Q: The target is a type III secretion system chaperone from Desulfovibrionaceae: MSLQSLHAMLADALAGAGLPAASLSASGTALINMRGLEIGLEYLEAEDRVALYCSTGRLPAEASPELYEFLLEKNLLGAKTGGGHIGLYAPARTLVFSLVLSVPELTAARLSNALERFAETATKLIVEVEERLSSSVDMTEISPLMGNMLWV

The starting binder is a nanobody, numbered sequentially like the target: EVQLVESGGGVVQPGRSLRLSCAASGFEIFMYGLHWVRQAPGKGLEWIGNIEGIFKKNYNPSLKSLVTISRDDSTNTLYLQMNSLRAEDTAIYYCARGKNGDDYESLDFDSWGKGTLVTVSS

Co-folded model of the target and the binder:
């Protein structure tokens, strides 16, 4: 039921925001490009919810306690993240910023607004995480991948 | 710089099992749909299954009992486990990265590996 409506809603939201088209897969996933930021979208059928998510950094093998404290503080009540949350995708040691939206209350306008706020917050988080990784490790160890992303 | 490299192919006897690997570079595999596709001699492409997003796996219904797809995000590697192999499983096996809004029946993916040959001798 919701996949067909969600597909149409996503198309409308992206068109209304002037963003490149993206389509929902048959199993309820999409990849949205917002000015170079890749945002995953995944329909959670059991809860009738949509998750937005993106990578905001990769933890080194020995990340500092100060970085973990920053992330925990940042997560408090969603107040500094617009209701989103920072998690660790442990297998890849990737920091993932995510926001969960209820589909029954969702509209194309609300999804468009959520995408814009999500992207803005995620972009700030990427910078803040990078700064803290730089202050806890030698600056010459900045990942070539992060450097390449900035150039491309 | 997106690269997909399949390995693990070779000659295998009927009834045996085989695990294929797809080493990915240039992207985080958990962010994308990753697919296995095969092409038997003289036949078209046949979609085997995928992993997409964080939580979703899908299989070709005709192959579901014979294959398992998994990934190891720590090594950025996709796997295809095949069991009880038969002569008709002889094919070139491809790993592919999905486009935005995949229609896996179209098999129109944005990046493909070169394939690895599996020969099931009868």
């Amino acid at each position: 039921m919701s996949l067909q409506s969600l597909h149409a809603m996503l198309a409308d939201a992206l068109a209304g925001a002037g963003l490149p088209a993206a389509s929902l897969s048959a199993s309820g996933t999409a990849l949205i490009n917002m000015r170079g930021l890749e945002i995953g979208l995944e329909y959670l059928e059991a809860e009738d919810r949509v998750a937005l998510y993106c990578s905001t950094g990769r933890l080194p093998a020995e990340a500092s306690p100060e970085l973990y404290e920053f992330l925990l503080e940042k997560n408090l009540l969603g107040a500094k993240t617009g209701g989103g949350h920072i998690g660790l995708y442990a297998p890849a040691r990737t920091l993932v910023f995510s926001l969960v939206l209820s589909v029954p209350e969702l509209t194309a306008a609300r999804l468009s607004n959520a995408l814009e706020r999500f992207a803005e917050t995620a972009t700030k988080l990427i910078v803040e995480v990078e700064e803290r990784l730089s202050s806890s490790v030698d600056m010459t160890e900045i990942s070539p991948l992060m450097g390449n992303m900035l150039w491309v | 710089e997106v690269q997909l490299v399949e390995s693990g192919g070779g000659v295998v006897q009927p009834g045996r099992s085989l695990r294929l690997s797809c080493a990915a570079s240039g992207f985080e595999i958990f962010m994308y749909g990753l697919h296995w596709v095969r092409q038997a001699p003289g036949k078209g492409l046949e979609w085997i299954g995928n992993i997409e997003g964080i939580f979703k796996k899908n299989y070709n219904p005709s192959l579901k009992s014979l294959v398992t797809i998994s990934r190891d995000d720590s090594t950025n590697t996709l796997y295809l486990q095949m069991n009880s192999l038969r002569a008709e499983d002889t094919a070139i096996y491809y790993c592919a990265r999905g486009k935005n809004g995949d229609d896996y029946e179209s098999l129109d993916f944005d990046s493909w590996g070169k394939g690895t040959l599996v020969t099931v001798s009868s």

A: All structures and binding outcomes here are computed predictions, not measurements.

Q: In the binder's CDR1, Y32 rests against target L31 and hydrogen-bonds to E38. What is Y32V likely to do to binding?

A: Likely nothing, so the start remains the working design. Valine loses the E38 bond and only grazes L31. New contacts from binder D102 and Y104 to target A26 and S27 may compensate.

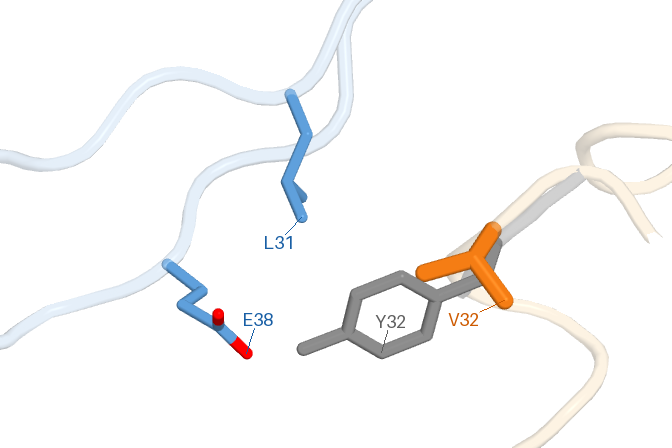
Y32V beside target L31 and E38, with the old side chain gray, the new one orange and target residues blue. Dashes in these pictures mark polar contacts in a single prediction; only those that persist from model to model count as bonds in the text.

Q: In CDR2, I54 lies against target Y53, and its backbone hydrogen-bonds to E42. Is the I54F variant expected to bind less well than the working design?

A: No, better binding is predicted, and I54F joins the working design. Phenylalanine keeps both contacts and also reaches target Y89. Bridging two tyrosines with an aromatic ring probably outweighs the loss of binder R71's hydrogen bond to Y89.

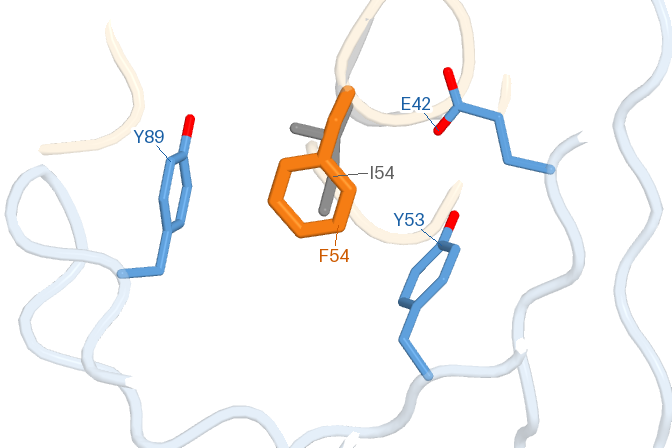
I54F with target E42, Y53 and Y89.

Q: Binder Y32 contacts target L31 and E38, while F55 in CDR2 contacts E42 and L44. Is Y32E with F55L better, worse or equivalent?

A: A far worse binder, by prediction. Glutamate still meets L31 but puts a negative charge near E38, which likely repels it. Leucine hardly reaches E42, and binder F54 and N100 lose hydrogen bonds too. Either mutation could be responsible.

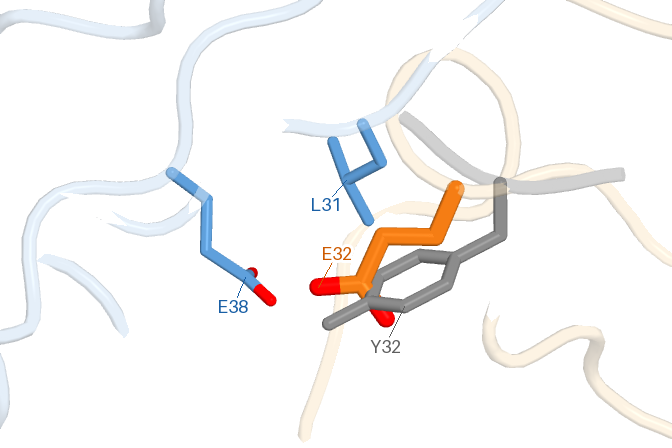
Y32E with target L31 and E38.

Q: K99 and L107 in CDR3 have no lasting target contact. What does K99P with L107F do to binding?

A: It weakens predicted binding. Neither new residue engages the target. Binder D102 gains contact with target A26, but binder N100 loses its A22 contact and L31 hydrogen bond. The pair may reshape the loop, perhaps through proline's restricted backbone.

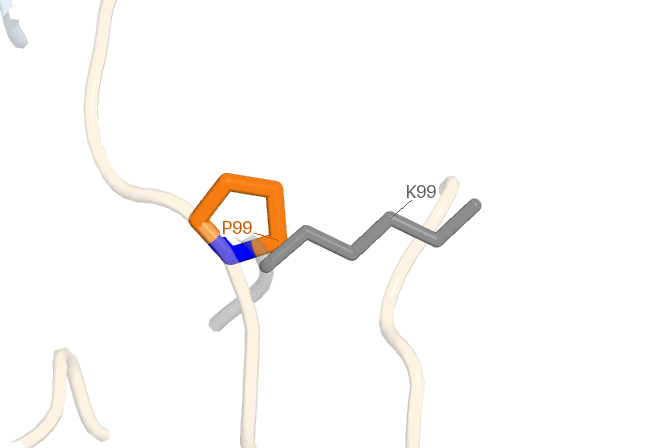
K99P, with no target residue near enough to draw.

Q: Also in CDR3, N100 touches target A22 and L31, bonding to the latter's backbone, while D108 has no steady partner. Which way does binding move with N100G and D108N?

A: Upward in the predictions, and both enter the working design. Glycine only brushes L31, and N108 stays uninvolved. Elsewhere, binder E28 bonds to target S55, binder M31 meets C54, and binder D102 bonds to the A26 backbone. A more flexible loop may settle better, though removing a negative charge could also matter.

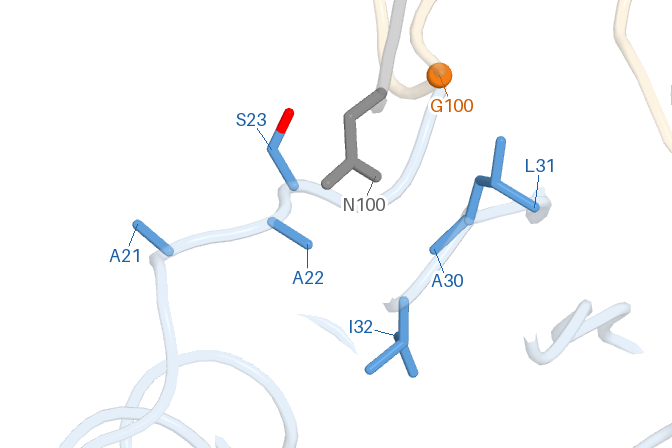
N100G among target residues including A22, S23 and L31.

Q: Binder F54 spans target Y53 and Y89, and binder G100 skims L31. What affinity change is expected for F54L with G100N?

A: A large decrease is expected. Asparagine regains its earlier contacts, while leucine keeps E42 and Y89 but loses Y53. Reduced aromatic packing plausibly contributes, alongside any cost of giving up glycine.

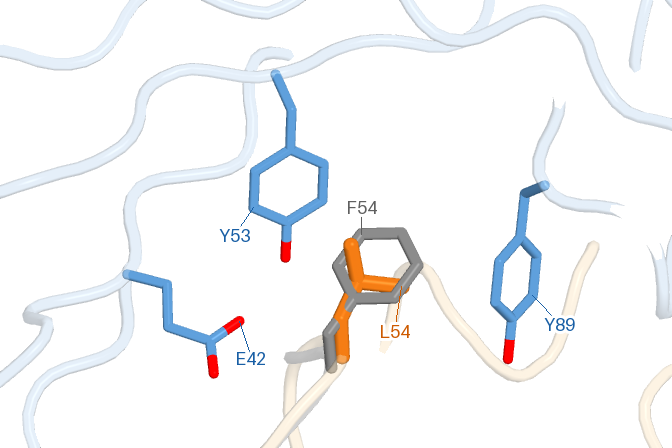
F54L with target E42, Y53 and Y89.

Q: K56 in CDR2 bonds to the backbones of target S27 and Y43 and lies along S27, T29 and E42. Y104 in CDR3 grazes A26. What are K56H and Y104F together likely to do?

A: Likely nothing, and neither is kept. Histidine touches S27 and hydrogen-bonds to E42, while F104 has no stable contact. Binder F55 loses its E42 bond and L44 packing, losses that histidine's new bond may partly offset.

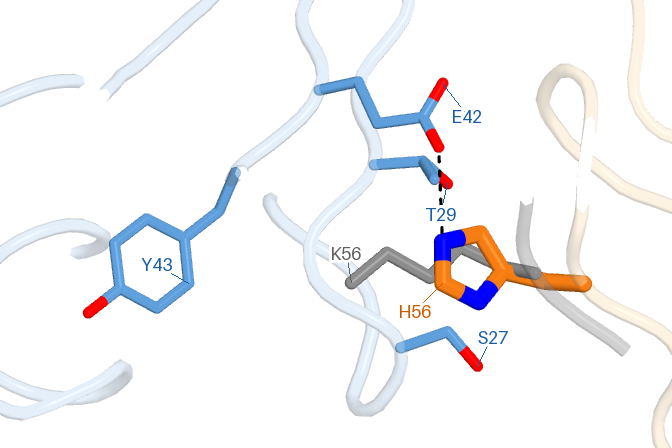
K56H with target S27, T29, E42 and Y43.

Q: E52 in CDR2 hydrogen-bonds to target S25, S27 and T29. Would the E52N variant be expected to bind less well than the working design?

A: Yes, weaker binding is predicted. Asparagine holds only T29. Glutamate's longer reach and charged carboxylate seem better suited to accepting bonds from this cluster of hydroxyl groups.

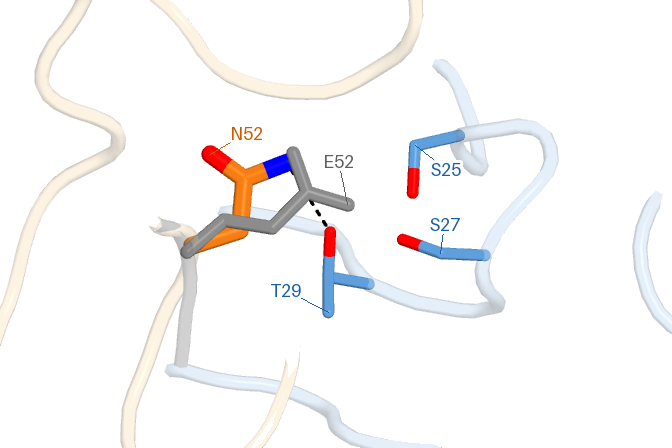
E52N with target S25, S27 and T29.

Q: Binder E52 serves that cluster, and K56 reaches the target backbone at S27 and Y43. How does E52N with K56T rate?

A: As a worse binder in the predictions. Asparagine again holds only T29. Threonine touches T29 and bonds to E42 but gives up lysine's backbone partners. Binder F54 gains target V96, while binder D102 loses its A26 bond. E52N is unfavorable alone, so threonine's share is unclear.

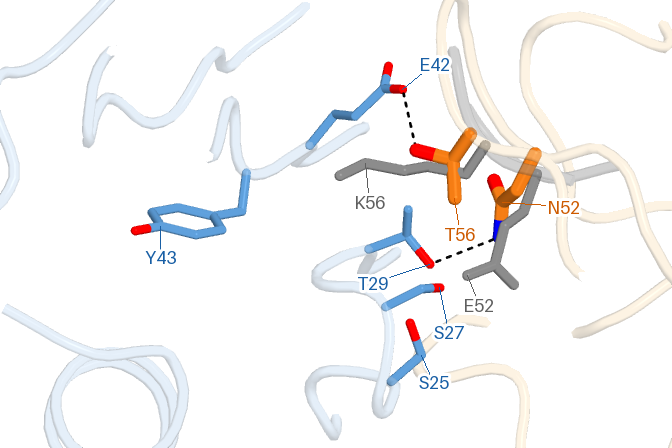
K56T and E52N with target S25, S27, T29, E42 and Y43.

Q: M31 in CDR1 sits against target Y53 and C54, and binder K56 has its two bonds to the target backbone. What does M31V with K56M do?

A: It greatly weakens modelled binding. Valine scarcely reaches target L31 and Y53. Methionine at 56 touches E42 but lacks lysine's hydrogen-bonding amine. Binder F54 and F55 also lose their E42 bonds, suggesting that the pair loosens CDR2 as well as CDR1.

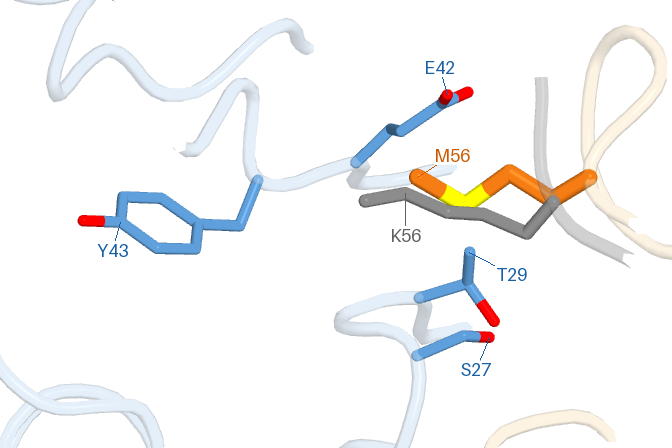
K56M with target S27, T29, E42 and Y43.

Q: G53 in CDR2 lightly touches target T29, E42 and Y53, and binder Y104 grazes A26. Where does binding go with G53Y and Y104F?

A: Sharply downward, by prediction. The new tyrosine meets target T29 and Y53 and bonds to the A30 backbone, while F104 has no steady partner. However, binder E52 loses its S25 bond, and F54 and F55 lose theirs to E42. Since Y104F appeared in a neutral variant, crowding at binder position 53 is the likelier cause.

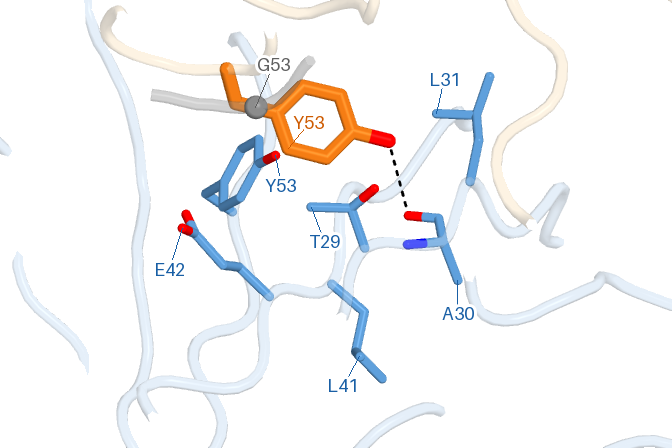
G53Y among target residues including T29, A30, E42 and Y53.

Q: G101 in CDR3 skims target S23, L24, S25 and T29. What is the expected affinity change for G101L?

A: A large predicted decrease. Leucine rests on S23, but binder D102 loses its A26 bond and binder M31 its C54 contact. Glycine probably lets CDR3 lie close to this target loop in a way that leucine cannot.

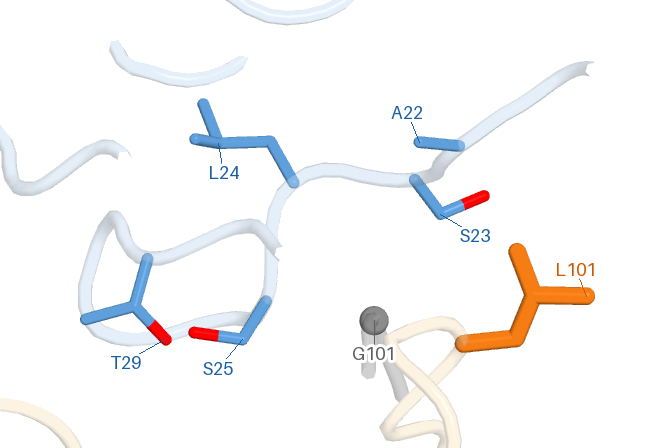
G101L with target A22, S23, L24, S25 and T29.

Q: Binder G53 sits lightly against target T29, E42 and Y53, while F54 contacts E42, Y53 and Y89. What is G53K with F54Y likely to do to binding?

A: Likely diminish it greatly. The binder shifts position, leaving Y54 without stable contact. Binder K53 and R97 form salt bridges to target E42 and E38 respectively, but binder D110 nears the like-charged E38, and E52 loses its S25 and T29 bonds. Bulk at binder position 53 may again be the trouble, though F54Y could contribute.

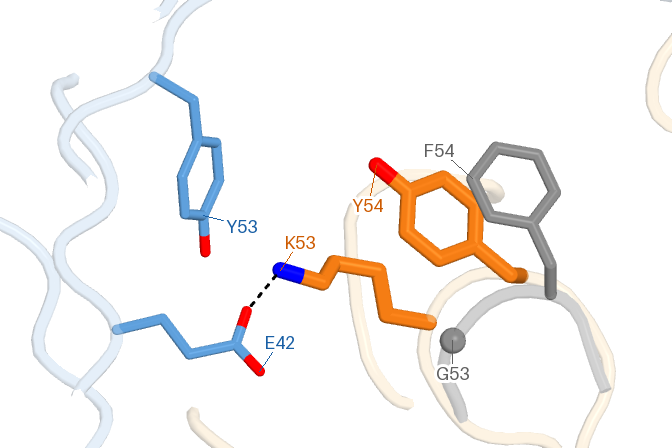
F54Y and G53K with target E42 and Y53, the old binder laid onto the new pose.

Q: Binder F54 bridges the two target tyrosines, and K99 now brushes target L31. Is the variant with F54L and K99Q expected to bind less well than the working design?

A: Yes, weaker binding is expected. Glutamine still only brushes L31. Leucine keeps Y89 but loses Y53 and the E42 bond, and binder F55 loses its own E42 bond and L44 contact. Both F54L variants give up Y53, which suggests that the ring matters, although neither isolates it.

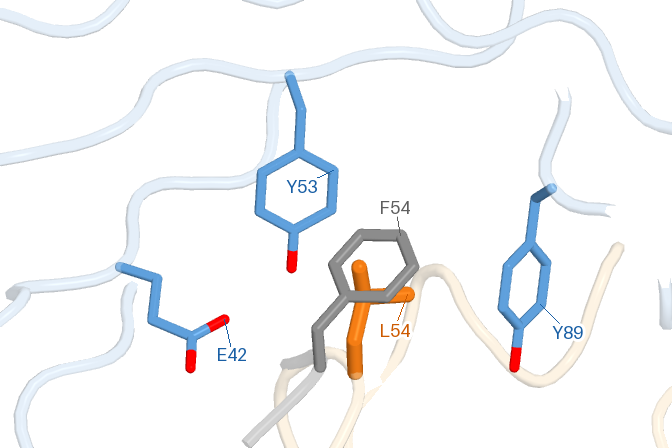
F54L beside target E42, Y53 and Y89.

Q: Binder E52 bonds to target S25, S27 and T29. Is E52T better, worse or equivalent?

A: A far worse binder, as modelled. Threonine touches T29 and bonds to target E42, abandoning all three original bonds. Binder N50 and F54 gain contacts, while E28, F30 and M31 in CDR1 each lose one. Like asparagine, threonine is neutral and seems too short to span the hydroxyl cluster.

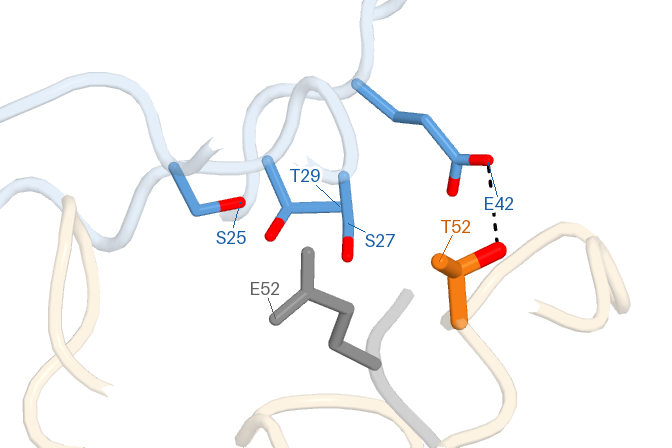
E52T with target S25, S27, T29 and E42.

Q: In CDR1, F30 nestles against target Y89, A92, T94 and V96, and Y32 now only leans on L31. What does F30V with Y32R do to binding?

A: It strengthens predicted binding, and both join the working design. Valine keeps only Y89 of those partners but adds a backbone hydrogen bond to target Y53. Arginine retains L31 and forms a salt bridge with E38. Binder M31 trades target C54 for E38 and I39, while binder E28 loses hydrogen bonds. Charge pairing and a resettled CDR1 may both help, but the mutations' shares cannot be separated.

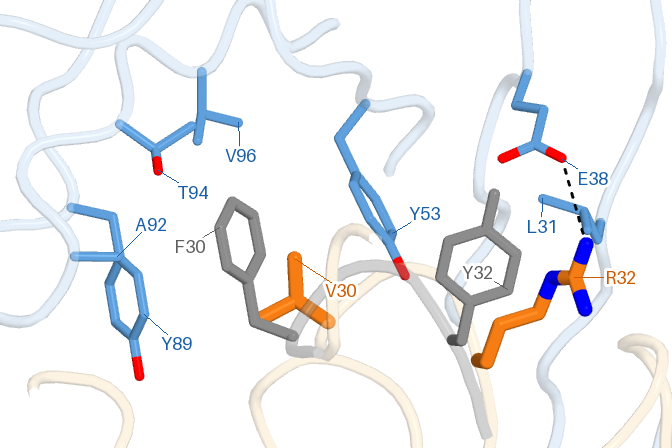
F30V and Y32R with target L31, E38, Y53, Y89, A92, T94 and V96.

Q: Which design ranks best overall?

A: The one carrying F30V, Y32R, I54F, N100G and D108N, predicted to bind far better than the start: EVQLVESGGGVVQPGRSLRLSCAASGFEIVMRGLHWVRQAPGKGLEWIGNIEGFFKKNYNPSLKSLVTISRDDSTNTLYLQMNSLRAEDTAIYYCARGKGGDDYESLNFDSWGKGTLVTVSS

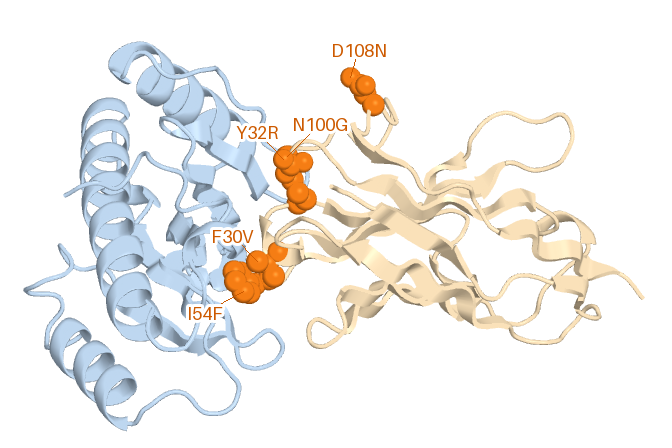
The whole final complex, with the target pale blue, the binder pale orange and side chains that differ from the start as orange spheres.

Q: What does this target want from a binder?

A: The predictions favor an interface centered on CDR2. There, glutamate at 52 reaches target S25, S27 and T29, glycine at 53 leaves room, and phenylalanine at 54 covers target Y53, Y89 and V96. The backbones of binder F54 and F55 bond to target E42. Lysine suits binder position 56, though histidine, which can also hydrogen-bond, is tolerated alongside Y104F.

In CDR1, they favor valine at 30 together with arginine at 32, facing target E38, and methionine packing between them. In CDR3, they favor glycine at 101, and glycine at 100 paired with asparagine at 108.

They disfavor short neutral replacements for binder E52 and bulk at 101. Paired mutations also argue, less directly, against bulk at 53, leucine at 54 and negative charge at 32. Even a new salt bridge is unlikely to help if it displaces the hydrogen bonds around CDR2.